# An antibody interface with super-infection exclusion protein B

The target was super-infection exclusion protein B from Gammaproteobacteria, in a sequence that may represent one domain of it.

Target sequence: IKMQNDKVRSVIQNLTEEQSMVLCAALNEGRKYVVTSKQFPYISELIELGVLNKTFSRWNGKHILFPIEDIYWTELVASYDPYNIEIKPRPRSK

The site combined strands, loops and a stretch of helix. The target's strands presented nonpolar side chains at Trp59, Ile64 and Phe66, and the helical part supplied Ile43 and Ser44. Its loops were more polar, with Ser37, Gln39 and Gly61 alongside the positively charged Lys38, Lys54 and Lys62.

The binder was an antibody Fv. Its residues are marked HC for heavy chain or LC for light chain and are numbered sequentially along each chain.

Starting design: VH: QVQLVQSGAEVKKPGASVKVSCKASGYTFTDANMNWVRQAPGQGLEWIGVIIIALELIWLDQKFKDRVTITVDKSTSTAYMELSSLRSEDTAVYYCARSYYDRPAFDYWGQGTLVTVSS VL: EIVLTQSPATLSLSPGERATLSCRASESLLNDGENFLNWFQQKPGQPPKLLIHAASTLASGVPSRFSGSGSGTDFTLTISSLEPEDFAVYFCQQTFVVPWTFGGGTKVEIK

Predicted structure:
Amino acid sequence: IKMQNDKVRSVIQNLTEEQSMVLCAALNEGRKYVVTSKQFPYISELIELGVLNKTFSRWNGKHILFPIEDIYWTELVASYDPYNIEIKPRPRSK
Amino acid sequence: QVQLVQSGAEVKKPGASVKVSCKASGYTFTDANMNWVRQAPGQGLEWIGVIIIALELIWLDQKFKDRVTITVDKSTSTAYMELSSLRSEDTAVYYCARSYYDRPAFDYWGQGTLVTVSS
Amino acid sequence: EIVLTQSPATLSLSPGERATLSCRASESLLNDGENFLNWFQQKPGQPPKLLIHAASTLASGVPSRFSGSGSGTDFTLTISSLEPEDFAVYFCQQTFVVPWTFGGGTKVEIK
């Protein structure tokens, strides 16, 4: 659990601005999935990091919905600052 | 000038497989999706599936789920569709067609590949 | 899956006449102000050619005599004055929910 939590927090800490912006859109609306229309490079990166689930993605109109993995969603929600619309990585547990 | 050029006609026996290729040119291959559509003689159009090339993410019509494999070779800008366990009702012209998920209309089509399945 | 029903199956007309082709969807294709319905023309021995996307947007290079209208479940392709090259089969297609589906087609033939 500690090693998994440390990995999750490390991934979140090292998100690029573009990756964070994609996830903030979902967090701001309380959606446990990312909706994309044109941001494939950032979607590929988030899938490779294990943040987004490729297997259970859905196509709805001109949008593709990628579920956010539970272990990341929990930490993202805890790290999200809705007033500044940003992800603020949390300090590791002692 | 967008072009989609498909492999030549195939004649197969029931139970065999066929692999149709579709080579793209005139655009950035990985920016788009590739659809596969077939048309039996004298009949309408039937969508088989699509690949989002950048992600190699595939959706298939359920009726083809166990018999169709869609792949791409990004280095040659070529898409492939393989249909296995061929039956006589699989005789059709097979098309590739480009789309974008934010503009999902099929704006460019290959010339078609006739696959004939006969005993 | 979404069924598209085209009517009539065959439309027999002369050059210069107006053609009106119908496509009805079993479910609404309207999402966020856009209708995910496309129209294609197909001549024997050729692949389909895109005419209309998003129900009413003319594809590049398509003559202005073609127009699309409708929303939700009921859509129309209109050819204002038929030219000799317009005698062909016309298909509607939905691209809203996979599996994407085509209508059965309307053949526009010379009377």

At the start, HC Val50, HC Ile52, HC Trp59, HC Tyr101 and LC Trp100 gathered around the target's own Trp59, while LC Glu34 formed a salt bridge with target Lys62. Each step altered the current lead, meaning the best design up to that point. All structures and binding effects described here were calculated, and only experiments could confirm them.

## The heavy-chain loops

Step 1 changed HC Asp102 to Tyr, and predicted binding was weaker. The aspartate, in CDR-H3, had only grazed target Lys62. The variant could not be placed reliably, so the cause is uncertain, but a negative charge may have suited this lysine-rich edge better than a bulky neutral ring.

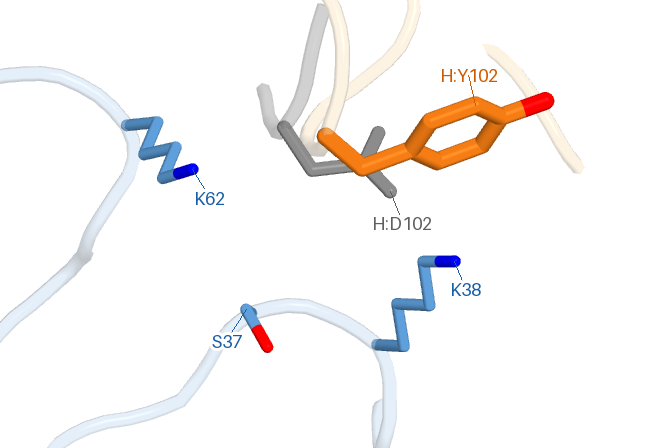
HC Asp102 to Tyr, overlaid on the earlier pose near target Ser37, Lys38 and Lys62, with the old side chain gray, the new one orange and target residues blue. Each close-up shows one of several predicted models, with close polar atoms joined by dashes; the text follows the consensus of the predictions, so the two can differ.

In step 2, HC Leu57 to His came out behind in the prediction. This CDR-H2 leucine had rested against target Lys54 and Phe66, and no dependable arrangement emerged for the histidine. A phenyl ring and the hydrocarbon stem of a lysine are natural partners for leucine, and a flat, polar imidazole may have fitted them less well.

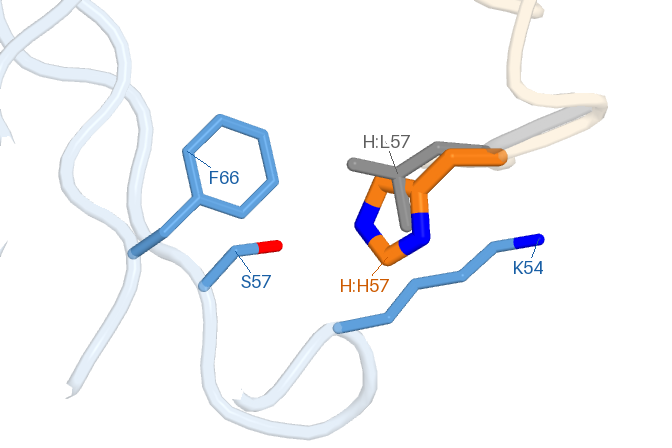
HC Leu57 to His, overlaid on the earlier pose, with target Lys54, Ser57 and Phe66.

Step 3 combined HC Ala54 to Leu with HC Tyr101 to Arg, and predicted affinity fell. The alanine had only brushed target Ser44. The tyrosine, in CDR-H3, had lain against target Thr36, Ser37, Phe40, Trp59 and Ile64 and hydrogen-bonded to the backbone of target Ser37 and Lys38. Trading that ring for a positive charge near lysines was a plausible cost, but the new geometry was uncertain and the two changes were not separated.

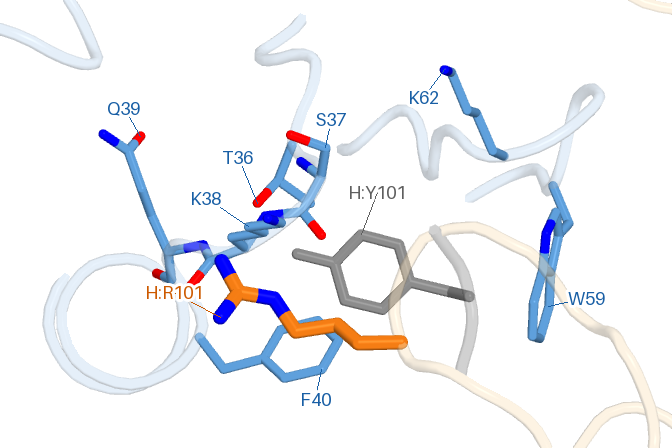
HC Tyr101 to Arg, overlaid on the earlier pose, with target residues including Ser37, Lys38, Phe40 and Trp59.

Step 4, HC Leu55 to Ala, was inferior by the score. From CDR-H2, the leucine had reached target Phe40, Ser44 and Phe66. The alanine's contacts could not be established, but a lone methyl group was probably too short to cover this partly aromatic patch.

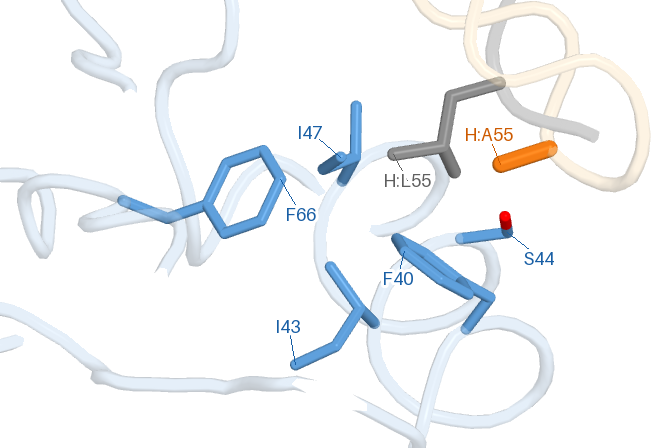
HC Leu55 to Ala beside target Phe40, Ile43, Ser44, Ile47 and Phe66.

With HC Asp102 to Ser in step 5, predicted affinity dropped. No trustworthy model showed what replaced the aspartate's glancing contact with target Lys62. Since both a large and a small neutral residue had now fallen behind here, lost charge was a likelier explanation than size.

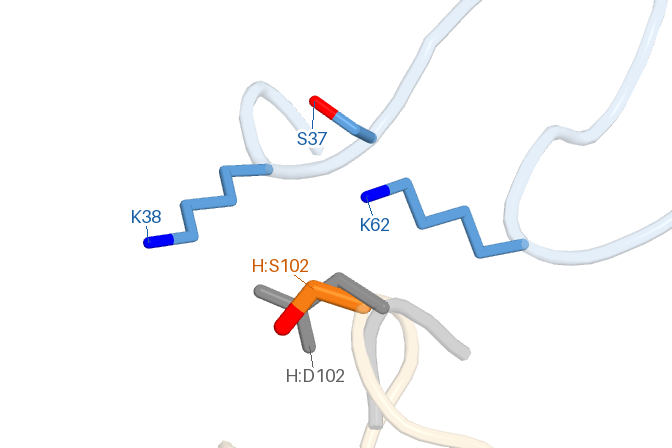
HC Asp102 to Ser, overlaid on the earlier pose, with target Ser37, Lys38 and Lys62.

Step 6 changed HC Leu55 to Ile and came out about level in the prediction, so the leucine stayed. Isoleucine kept the contacts with target Phe40 and Ser44 but no longer lay against target Phe66. Set beside the alanine result, this suggested that nonpolar bulk mattered more here than exact branching.

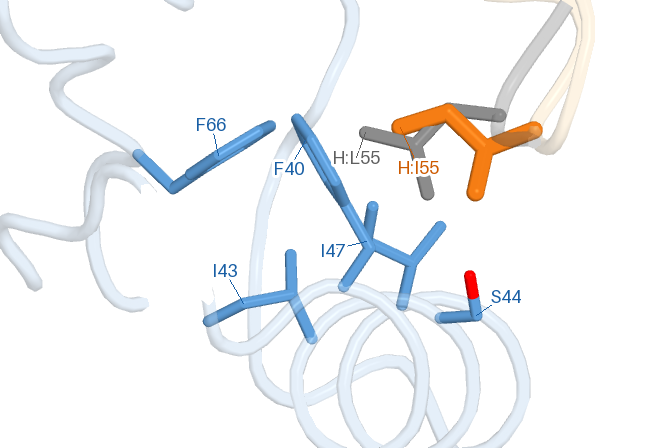
HC Leu55 to Ile beside target Phe40, Ile43, Ser44, Ile47 and Phe66.

Step 7 paired HC Trp59 to Leu with HC Tyr101 to Lys, and predicted binding weakened. The CDR-H2 tryptophan had spread across target Ser57, Arg58, Trp59 and Ile64, sharing the last two with the tyrosine. The variant's position remained unresolved. Removing both rings probably uncovered nonpolar surface, and the lysine may have been repelled by the target's own, but neither change could be blamed alone.

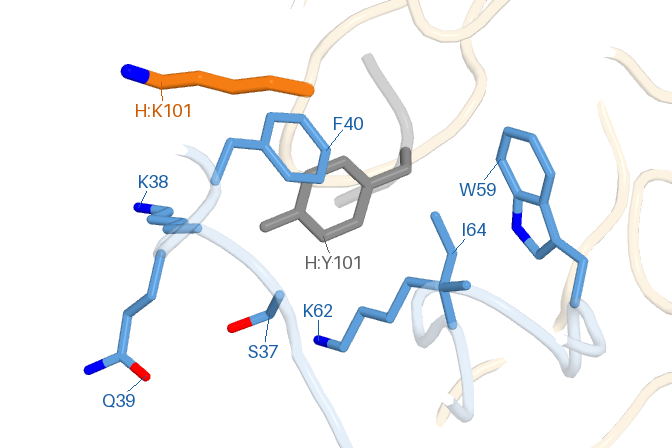
HC Tyr101 to Lys, overlaid on the earlier pose, with target residues including Lys38, Trp59, Lys62 and Ile64.

In step 8, HC Leu55 to Glu together with HC Leu57 to Ile proved inferior by the score. Both leucines had leaned on target Phe66, and neither replacement could be located with confidence. A carboxylate is costly to bury against aromatic rings, although the altered branching at HC position 57 could also have contributed.

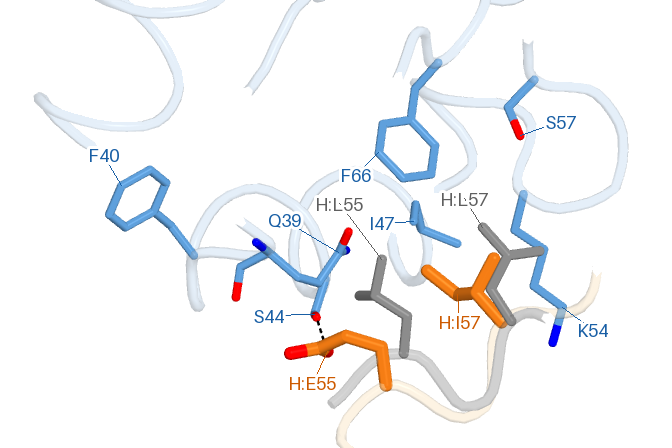
HC Leu55 to Glu and HC Leu57 to Ile, with target residues including Phe40, Ser44, Lys54 and Phe66.

## CDR-H2 and CDR-L1 at the flanks

Step 9 brought HC Leu57 to Met and LC Asp32 to Trp, a pair that came out behind in the prediction. The leucine had sat against target Lys54 and Phe66, whereas the CDR-L1 aspartate had scarcely met target His63. Methionine's flexibility, tryptophan's bulk or the lost negative charge might have been responsible, and there was no reliable structure to decide among them.

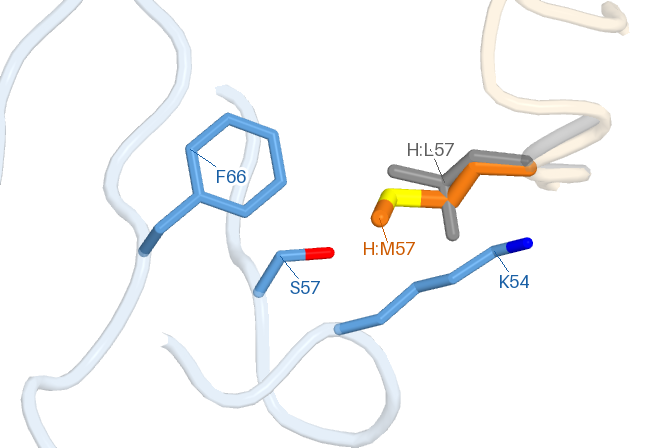
HC Leu57 to Met, overlaid on the earlier pose, with target Lys54, Ser57 and Phe66.

When step 10 changed LC Phe36 to Trp, predicted affinity fell, leaving the starting design as the current lead. The CDR-L1 phenylalanine had covered target Gly61 and Lys62. Glycine lets a ring approach the backbone closely, and the larger indole may not have fitted there, though its placement was too uncertain to tell.

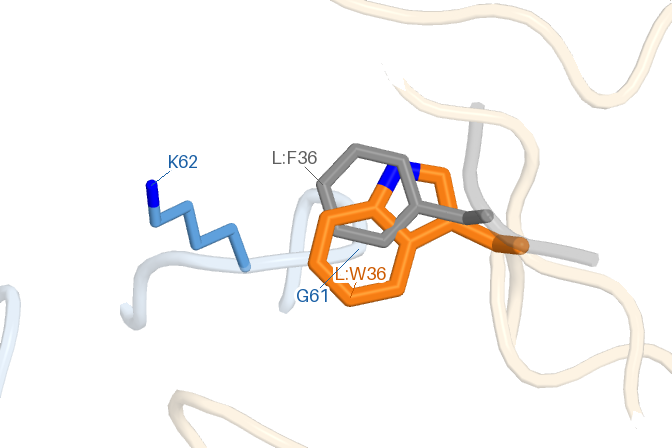
LC Phe36 to Trp beside target Gly61 and Lys62.

## Around target Trp59 and the neighbouring loops

Step 11 joined HC Tyr101 to Phe with LC Phe96 to Gln. Predicted binding was stronger, and this variant became the current lead. Without the hydroxyl, HC Phe101 lost the hydrogen bonds to target Ser37 and Lys38, but it stayed against target Trp59 and Ile64 and now met target Lys62. HC Asp102 also gained a backbone hydrogen bond with that lysine.

In CDR-L3, LC Gln96 gave up the old ring's packing against target Asn60 and Gly61 while keeping the bond between its backbone and that of target Gly61. Neither change could take sole credit, but the tyrosine hydroxyl and the light-chain ring were evidently dispensable in this combination.

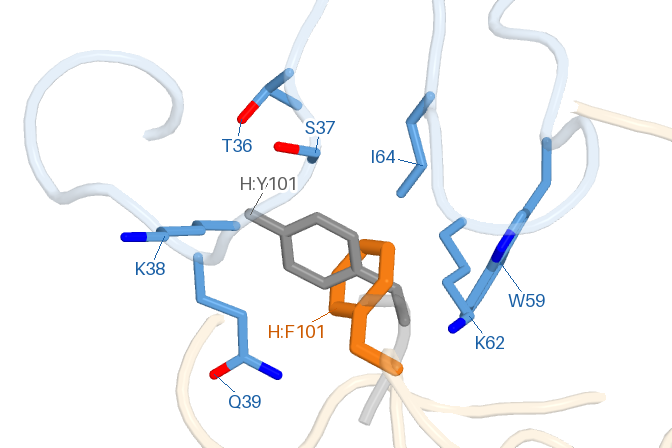
HC Tyr101 to Phe, with target residues including Ser37, Lys38, Trp59, Lys62 and Ile64.

Step 12, LC Thr95 to Ala, was superior by the score and was carried forward. This CDR-L3 position made only marginal contact with target Gly61 before and after, so its own contacts did not explain the gain. Elsewhere, HC Phe101 picked up packing against target Lys38, perhaps because the smaller residue let the loops settle differently.

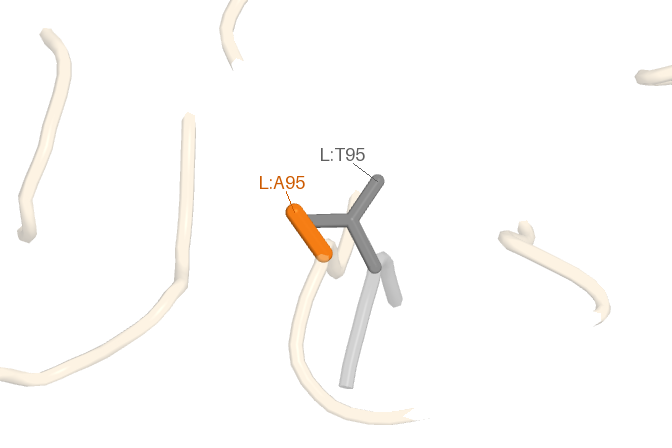
LC Thr95 to Ala, with no target residue near enough to be drawn.

In step 13, HC Val50 to Thr and HC Phe101 to Ala together lowered predicted affinity, and neither was kept. The threonine, in CDR-H2, met target Trp59 as the valine had. The phenylalanine, however, had pressed against target Ser37, Lys38, Trp59 and Ile64, whereas alanine merely skimmed target Ser37, Trp59 and Lys62. Backbone hydrogen bonds also disappeared between HC Asp102 and target Lys62 and between LC Val98 and target Trp59. The missing ring was the likelier cause, though it was not tested alone.

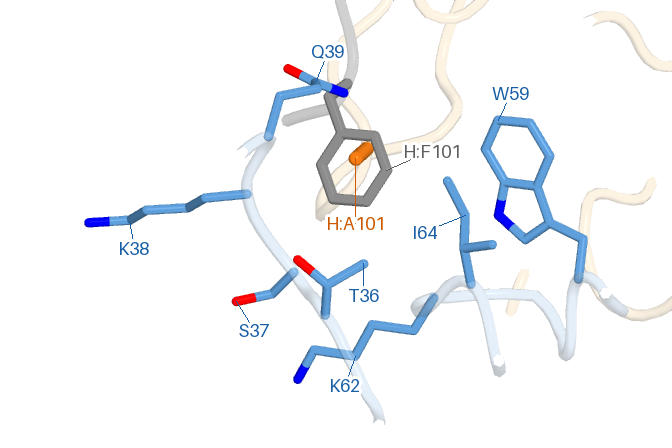
HC Phe101 to Ala, with target residues including Ser37, Lys38, Trp59 and Ile64.

Step 14 changed HC Ile52 to Ala and LC Val97 to Asp, and the pair came out ahead in the prediction, entering the current lead. The CDR-H2 isoleucine had been lying against target Gln39 and Trp59, while alanine only just reached Gln39. Yet HC Ala32, HC Ile53 and HC Ala54 all gained backbone hydrogen bonds with that glutamine, suggesting that the smaller side chain made room for its amide to approach the binder's main chain.

In CDR-L3, the valine had lightly touched target Trp59 and Asn60, and the aspartate kept only the faint contact with Trp59. Its charge may have suited the lysine-rich site, so credit remained unassigned. The backbone bonds lost in step 13 were lost here too, which implied that they were not essential.

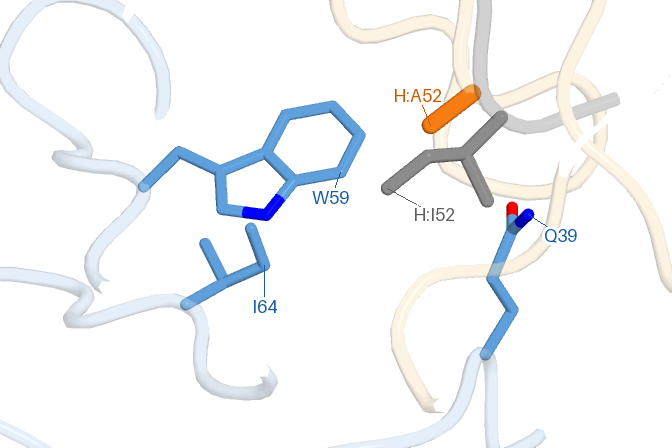
HC Ile52 to Ala beside target Gln39, Trp59 and Ile64.

With LC Trp100 to His in step 15, predicted affinity rose, and the change was kept. Both side chains reached from CDR-L3 to rest on target Trp59, so the contacts did not account for the difference. The smaller, more polar ring may have preserved that packing with less crowding.

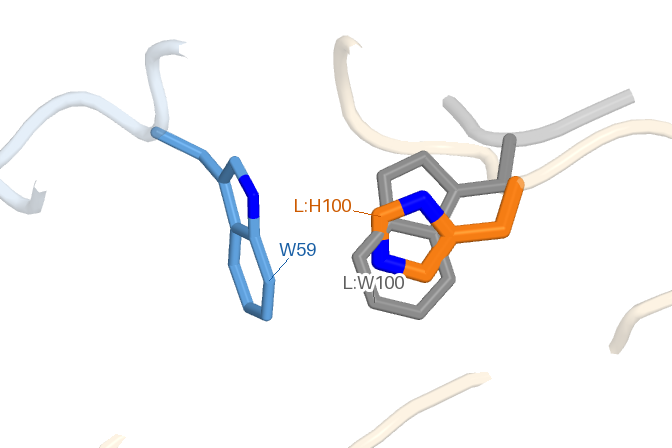
LC Trp100 to His beside target Trp59.

## The assembled interface

The best design overall emerged from step 15 and was far superior to the start by the score, with a confidently modelled interface. It carried HC Ile52 to Ala, HC Tyr101 to Phe, LC Thr95 to Ala, LC Phe96 to Gln, LC Val97 to Asp and LC Trp100 to His.

Final design: VH: QVQLVQSGAEVKKPGASVKVSCKASGYTFTDANMNWVRQAPGQGLEWIGVIAIALELIWLDQKFKDRVTITVDKSTSTAYMELSSLRSEDTAVYYCARSYFDRPAFDYWGQGTLVTVSS VL: EIVLTQSPATLSLSPGERATLSCRASESLLNDGENFLNWFQQKPGQPPKLLIHAASTLASGVPSRFSGSGSGTDFTLTISSLEPEDFAVYFCQQAQDVPHTFGGGTKVEIK

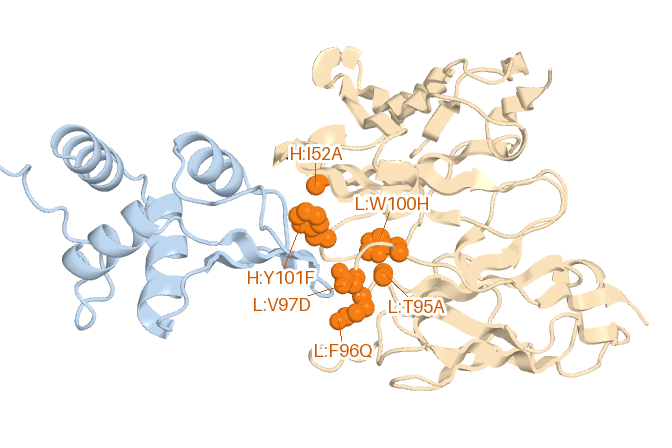
The whole final complex, with the target pale blue, the binder pale orange and side chains that differ from the start as orange spheres.

## What this target asked of a binder

At the centre, the predictions favored rings around target Trp59, supplied by HC Trp59, HC Phe101 and LC His100, with the first two also covering target Ile64. Every variant lacking a ring at HC position 101 fell behind, though each carried a second change. Beside target Phe66, they favored aliphatic bulk: leucine or isoleucine at HC position 55 and leucine at HC position 57.

Around that core, they favored backbone hydrogen bonds and complementary charge. In the final model, target Gln39 bonded to HC Asn33 and through backbone contacts to HC Ala32 and HC Ile53 through Leu55, while LC Gln96 paired its backbone with target Gly61. HC Asp102 and LC Glu34 formed salt bridges with target Lys38 and Lys62, respectively. Small side chains suited LC position 95 and, in company with LC Asp97, HC position 52.

The predictions argued against removing the charge of HC Asp102, shortening HC Leu55 to alanine, putting histidine at HC position 57 or enlarging LC Phe36. On the weaker evidence of paired changes, they also disfavored a positive charge at HC position 101 and a negative one at HC position 55.